The target was methylated-DNA--[protein]-cysteine S-methyltransferase from Micrococcales, possibly a single domain of it.

Target sequence: MNREPLSFTVIDVVGHPFHAIWTPEDGVIRAGGFATDADPEAASLMSRLAALNPDLASRGLAASATKTGPIPDALRAYAAGQTDAIDALLVEQPETPFRGEVWRALRRVPAGAPVTYTELAALAGRPSAVRAAASGCANNLIALVVPCHRIVRSDGGLGGYLFGTDIKRALLALEAK

Starting minibinder sequence: MTPEEKSDAHVAEYIPEAKEEYKGMGPNTQALKYYVEGAAIHSGDFSEEELEIIRELAEERLP

Structure prediction before any mutation:
């Protein structure tokens, strides 16, 4: 097992610091989340990773952020309006069979074309499983790159977002350009 | 419905769902607590007071 610390970066996205954590040996993103006023260092991100994958989290974070390379560069390009720049980034998080299908379906929802929770369930292969699809959005450890912000209510409402609806609204606005 | 009643209903519904979702994977208790809390946050249906009650109930019921 690799004992090297996990790599991370912090990139401003829509005026909020976005933290991404990845395994340096393969470039696979393992966690992603925004800092907020209540969590200005995004400390909850490592706590959530540790709850889901304690062996991985036990490696700890590198002493300093990685500022360049495929992941930081793609996040900067996304933040600058190249909203498909993060589509090819590699992700992995602990899954159950249906939840994995939900997250893969999320990655197929293009920027600027948000869908409803009902539509997400159909995209994930179980059109009647709307509650389970919504739960997948709620439990997504890799925000932004697995784009749970792109799922909205059928009544036109935004729904919730782990990092607050202001960030969700800003991401959707960036992507609507 | 009171904040306590609404929060209790959420926790009562989502603890069994979390356990079923992680069935066979050996999830730790903290992962179940994050499942229950995250579902409430992402729904957009709960006040900060209700979210705090949800956290307390999940802590109590998921040792």
């Amino acid at each position: 097992m690799n004992r090297e610390p996990l790599s991370f970066t912090v990139i401003d996205v829509v005026g909020h610091p976005f933290h991404a954590i990845w395994t340096p040996e393969d470039g696979v993103i393992r966690a992603g989340g925004f800092a907020t006023d209540a969590d200005p260092e995004a400390a909850s991100l490592m706590s959530r990773l540790a709850a889901l994958n304690p062996d991985l989290a036990s490696r700890g974070l590198a002493a300093s952020a990685t500022k360049t390379g495929p992941i930081p560069d793609a996040l900067r390009a996304y933040a600058a309006g190249q909203t498909d720049a993060i589509d090819a980034l590699l992700v992995e998080q602990p899954e159950t069979p249906f939840r994995g299908e939900v997250w893969r379906a999320l990655r197929r929802v293009p920027a600027g074309a948000p869908v409803t929770y009902t539509e997400l369930a159909a995209l994930a292969g179980r059109p009647s499983a709307v509650r389970a699809a919504a739960s997948g959005c709620a439990n997504n450890l890799i925000a932004l790159v697995v784009p749970c912000h792109r799922i909205v209510r059928s009544d036109g409402g935004l729904g919730g977002y782990l990092f607050g609806t202001d960030i969700k609204r800003a991401l959707l606005a960036l992507e609507a350009k | 419905m009171t904040p306590e009643e609404k929060s209790d209903a959420h926790v009562a519904e989502y603890i069994p769902e979390a356990k079923e979702e992680y069935k066979g994977m050996g999830p730790n208790t903290q992962a179940l607590k994050y499942y229950v809390e995250g579902a409430a946050i992402h729904s957009g249906d709960f006040s900060e007071e209700e979210l705090e009650i949800i956290r307390e109930l999940a802590e109590e019921r998921l040792p």

All structures here, like every gain, loss or unchanged result, were computed rather than measured.

## Trial 1: Glu21→Arg

Predicted binding by the Glu21→Arg variant trailed that of the starting design, which remained the current lead. In the binder's first helix, Glu21 had rested against target Thr96 and Arg99, with a hydrogen bond to the former and a salt bridge to the latter. The variant could not be placed reliably, plausibly because two positive charges now faced each other.

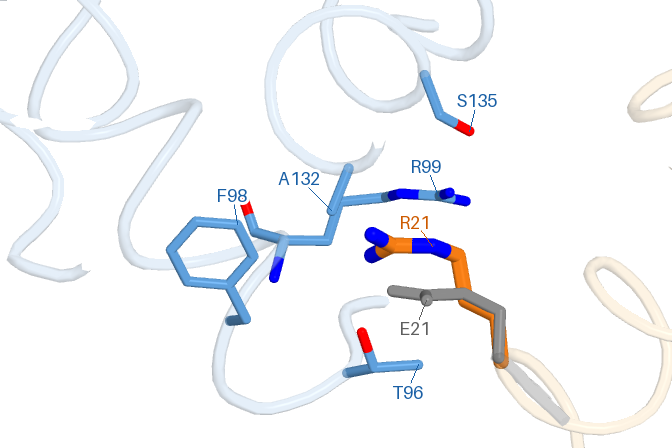
Glu21→Arg overlaid on the earlier pose, with the old side chain gray, the new one orange and target residues, including Thr96 and Arg99, blue. Here and below, any dashes link polar atoms that lie close in one sampled model; the description keeps to bonds found in a majority of the models.

## Trial 2: Tyr34→Phe and Ala39→Asn

Together, Tyr34→Phe and Ala39→Asn were predicted to disfavor complex formation, and the pair was dropped. In the binder's second helix, Tyr34 had lain against target Ser47, Arg48 and Ala51, while Ala39 only grazed target Ala138. No dependable binding geometry emerged, and this trial alone could not separate the mutations.

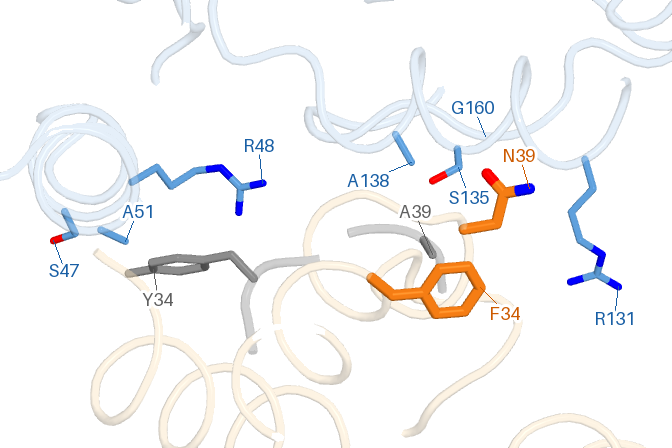
Tyr34→Phe and Ala39→Asn on the earlier pose, with target Arg48, Ala51, Ser135 and Ala138.

## Trial 3: Asn28→Met and Ile41→Met

With Asn28→Met and Ile41→Met, the binder was expected to bind less strongly, so neither was kept. Its loop residue Asn28 had touched target Ala51 and hydrogen-bonded to that residue's backbone, while Ile41, in its second helix, had met target Leu162. The variant's placement was uncertain, and either methionine could have been responsible.

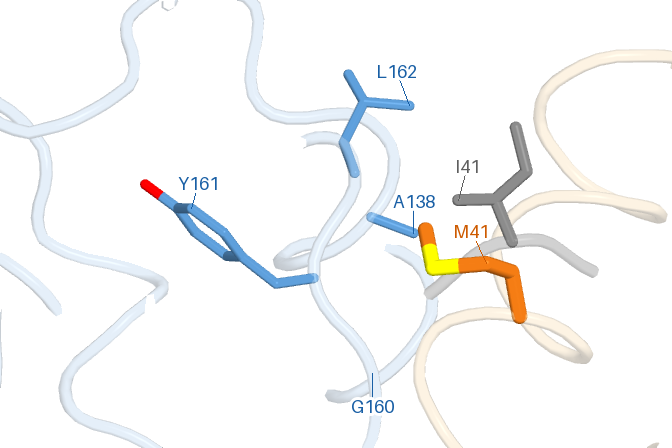
Ile41→Met with target Gly160, Tyr161 and Leu162.

## Trial 4: Ala39→Asn

Computed binding by the Ala39→Asn variant far surpassed that of the starting design, making it the current lead. Where alanine had scarcely reached target Ala138, asparagine hydrogen-bonded to target Ser135, although binder Tyr35 lost contact with target Arg99. The amide probably helped by giving the serine hydroxyl a partner. This result also implicated Tyr34→Phe in trial 2, suggesting that the tyrosine's hydroxyl mattered.

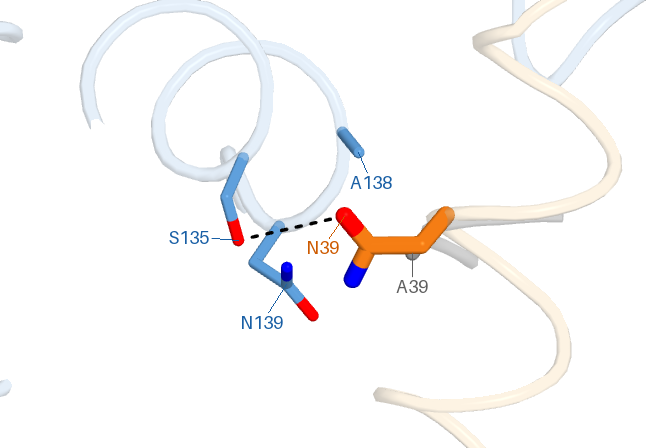
Ala39→Asn with target Ser135, Ala138 and Asn139.

## Trial 5: His42→Gln

His42→Gln was predicted to favor complex formation and joined Asn39 in the current lead. In the binder's second helix, histidine had hydrogen-bonded to target Tyr117 and the Gly160 backbone, and touched Cys137 and Ala138. Glutamine preserved these contacts but gave up packing against Tyr117 and Gly160, and binder Asn28 lost its hydrogen bond to target Ala51. The contacts alone did not explain the gain.

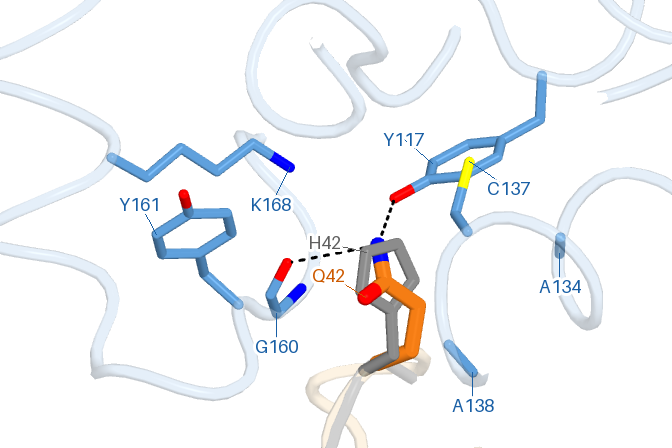
His42→Gln with target Tyr117, Cys137, Ala138 and Gly160.

## Trial 6: Tyr34→Gln

Carrying Tyr34→Gln, the binder was expected to hold the target less strongly, and the current lead stood. Tyrosine had covered target Ser47, Arg48 and Ala51, whereas glutamine reached only Arg48. Binder Asn28 recovered its contacts with target Ala51, but these apparently could not replace a broad ring lying along the target helix.

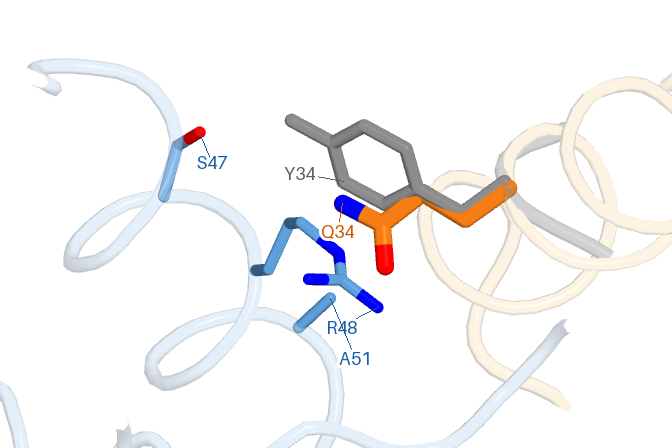
Tyr34→Gln with target Ser47, Arg48 and Ala51.

## Trial 7: Tyr22→Ile

Modelled binding by the Tyr22→Ile variant fell far behind that of the current lead. From the binder's first helix, Tyr22 had nestled against target Leu52, Thr96 and Arg99 and hydrogen-bonded to Arg99. Isoleucine gave no trustworthy arrangement, perhaps because it lacked both the ring's reach and its hydroxyl.

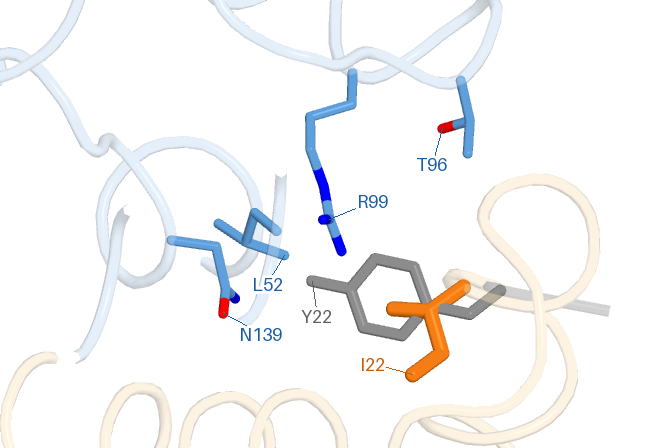
Tyr22→Ile with target Leu52, Thr96 and Arg99.

## Trial 8: Glu21→Ser

Glu21→Ser disfavored complex formation in the predictions and was not retained. Serine hydrogen-bonded to target Arg99 but lost glutamate's salt bridge, packing and bond to target Thr96. Binder Tyr22 also lost contact with Thr96, while binder Asn28 gained contact with target Ala51. Alongside trial 1, this suggested a preference for a long, negatively charged side chain.

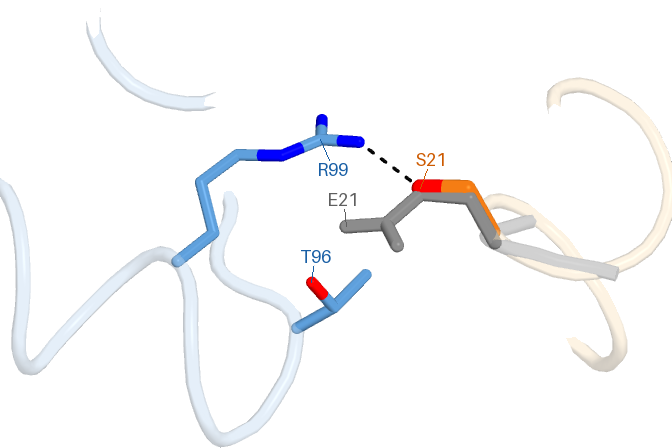
Glu21→Ser with target Thr96 and Arg99.

## Trial 9: Glu17→Val

After Glu17→Val, the binder was expected to bind about as strongly, and the current lead kept its glutamate. That first-helix residue had formed a salt bridge with target Arg131, whereas valine made no lasting target contact. Binder Tyr14 also stopped packing against Arg131, while binder Asn28 regained its contacts with target Ala51. Either the salt bridge contributed little or the changes offset one another.

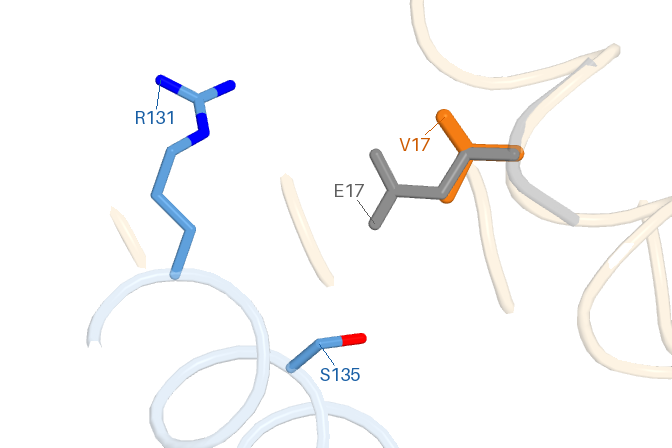
Glu17→Val with target Arg131 and Ser135.

## Trial 10: Tyr14→Gln

Predicted binding by the Tyr14→Gln variant trailed that of the current lead by a wide margin. Tyr14, in the binder's first helix, had leaned against target Arg131 and hydrogen-bonded to it. Although glutamine could also form hydrogen bonds, the variant had no well-defined placement, suggesting a need for the ring's shape or reach.

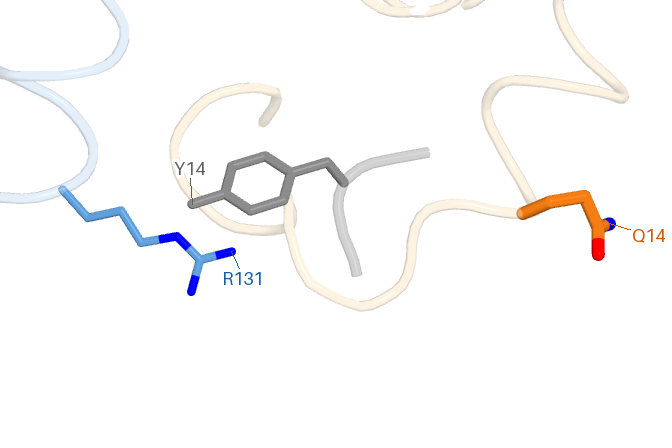
Tyr14→Gln on the earlier pose, with target Arg131.

## Trial 11: Ile41→Tyr

Ile41→Tyr was computed to strongly disfavor complex formation and was discarded. Both side chains lay against target Leu162, and binder Asn28 even gained contact with target Ala51, so the contacts left the loss unexplained. A bulky ring may have fitted this target loop less well than compact, branched isoleucine.

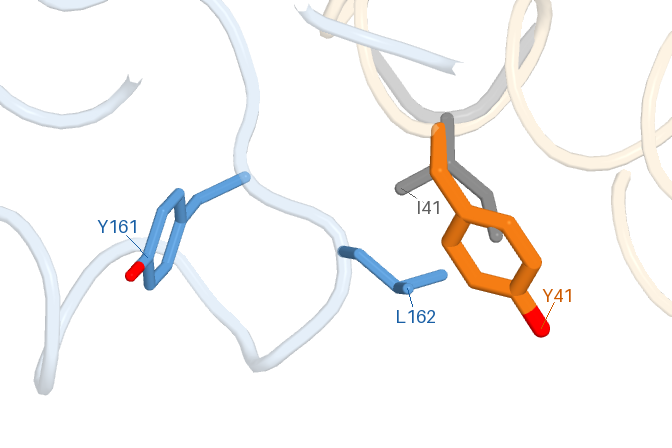
Ile41→Tyr with target Tyr161 and Leu162.

## Trial 12: Tyr14→Glu

With Tyr14→Glu, the binder was predicted to bind far less strongly than the current lead. Tyrosine's packing and hydrogen bond with target Arg131 gave way to an uncertain interface. Glutamate could in principle have paired with arginine, so this result and trial 10 suggested that neither charge nor polarity replaced the ring.

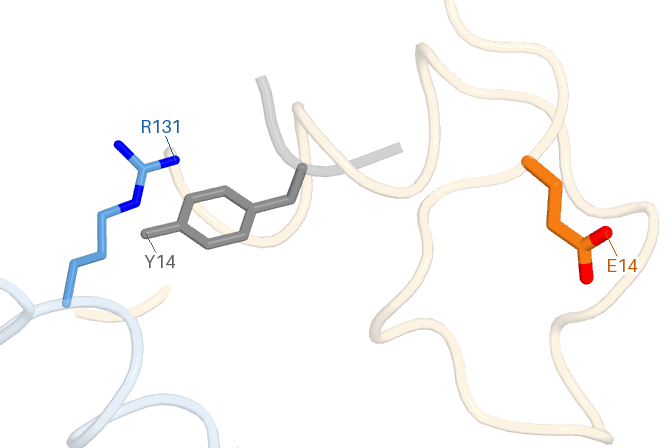
Tyr14→Glu on the earlier pose, with target Arg131.

## Trial 13: Asn28→Phe and Gly44→Leu

For the variant combining Asn28→Phe and Gly44→Leu, computed binding lagged far behind that of the current lead. Both binder loop residues had only brushed the target, Asn28 at Ala50 and Ala51, and Gly44 at Gly159 and Gly160. No reliable complex emerged. Added bulk or the loss of glycine's backbone freedom might have mattered, but neither mutation was isolated.

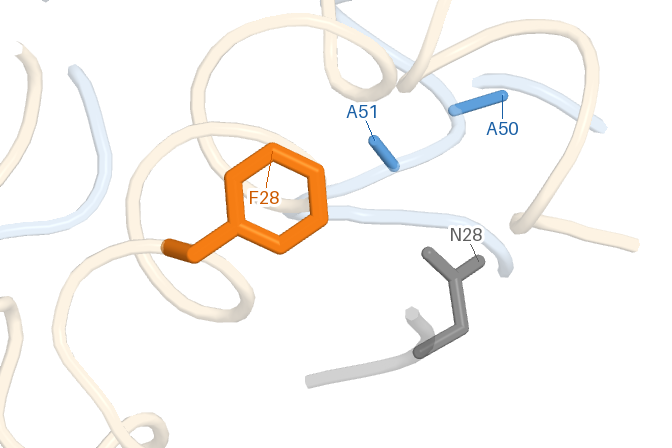
Asn28→Phe on the earlier pose, with target Ala50 and Ala51.

## Trial 14: Glu21→His and Gly38→Ile

Glu21→His with Gly38→Ile was predicted to greatly disfavor complex formation, and neither was carried forward. Histidine removed the negative charge that had paired with target Arg99, while isoleucine added bulk where the binder's second helix had skimmed target Ala138. The variant's position was unresolved, and either mutation or both could have contributed.

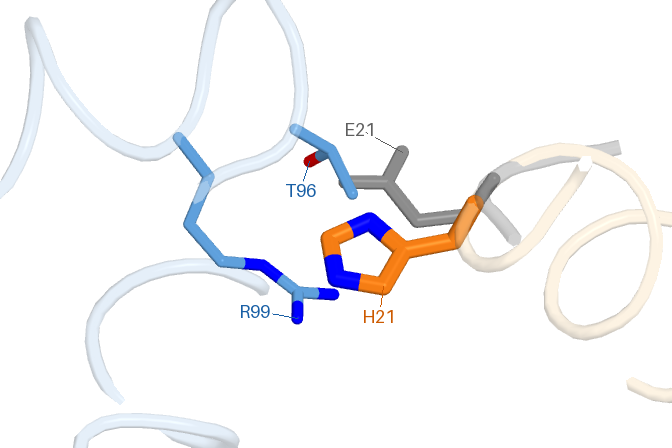
Glu21→His on the earlier pose, with target Thr96 and Arg99.

## Trial 15: Asn39→Phe

Given Asn39→Phe, the binder was expected to bind much less strongly, so asparagine stayed. Phenylalanine spread across target Arg131, Ala134 and Ser135 but forfeited the hydrogen bond to Ser135. Binder Tyr22 lost its packing against target Arg99, while binder Asn28 regained its bond to target Ala51. As in trial 4, a polar partner for Ser135 appeared preferable to a nonpolar one.

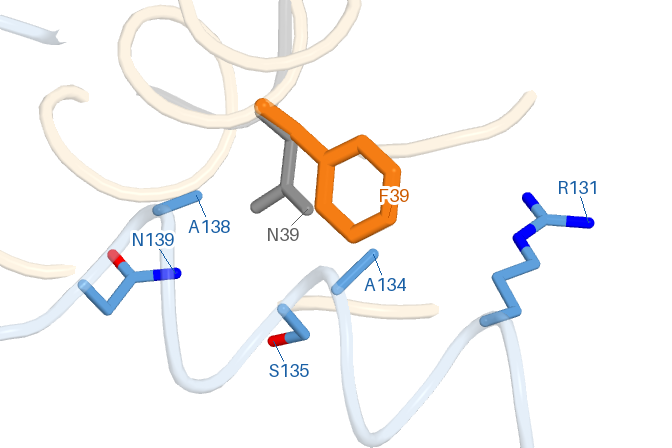
Asn39→Phe with target Arg131, Ala134 and Ser135.

## Trial 16: Gly38→Ser and Gln42→Asn

With Gly38→Ser and Gln42→Asn, predicted binding surpassed that of the current lead, and both were kept. Serine settled against target Ala138, which glycine had hardly touched, and hydrogen-bonded to target Arg48. Binder Asn42 retained contact with Ala138 and the backbone-to-backbone bond with target Gly160. It lost glutamine's contact with target Cys137 and side-chain bonds to Tyr117 and Gly160, but bonded to the target's Ala134 backbone. Binder Asn28 also recovered its contacts with target Ala51. The new hydrogen bonds may have helped, though neither mutation could be credited alone.

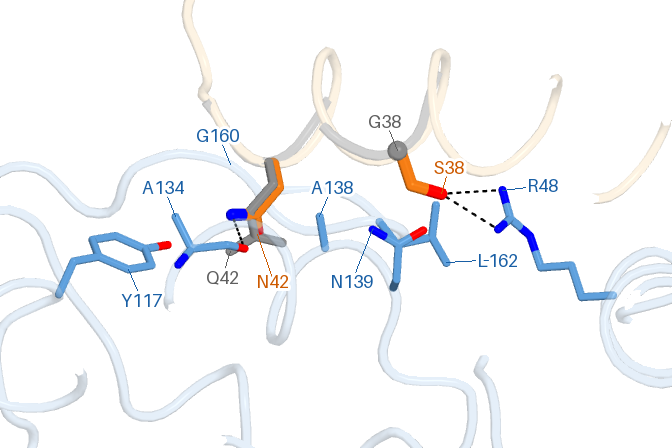
Gly38→Ser and Gln42→Asn with target Arg48, Ala134, Ala138 and Gly160.

## What the target favored

The best design carried Gly38→Ser, Ala39→Asn and His42→Asn, and its predicted binding far exceeded that of the starting design.

Final sequence: MTPEEKSDAHVAEYIPEAKEEYKGMGPNTQALKYYVESNAINSGDFSEEELEIIRELAEERLP

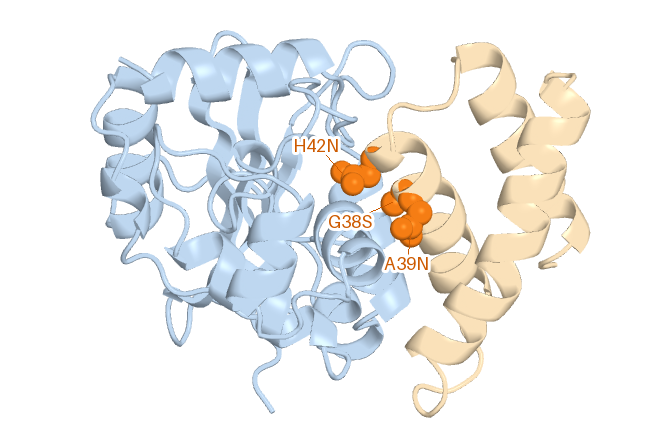
The whole final complex, with the target pale blue, the binder pale orange and side chains differing from the start as orange spheres.

On the binder's first helix, the predictions favored tyrosine at 14 against target Arg131, glutamate at 21 opposite target Thr96 and Arg99, and tyrosine at 22 spanning target Leu52, Thr96 and Arg99. Position 17 tolerated losing its charge.

On the second helix, they favored tyrosine at 34 along target Ser47, Arg48 and Ala51, and isoleucine at 41 against target Leu162. Small polar side chains suited the surface around target Ser135 and Ala138: above all asparagine at 39, with serine at 38 and asparagine at 42 supported as a pair.

The predictions argued against replacing those three tyrosines, removing or reversing the charge at 21, or placing aromatic rings at 39 or 41. Large hydrophobic residues at 28, 38 and 44 were also suspect, although they were tried only alongside other mutations.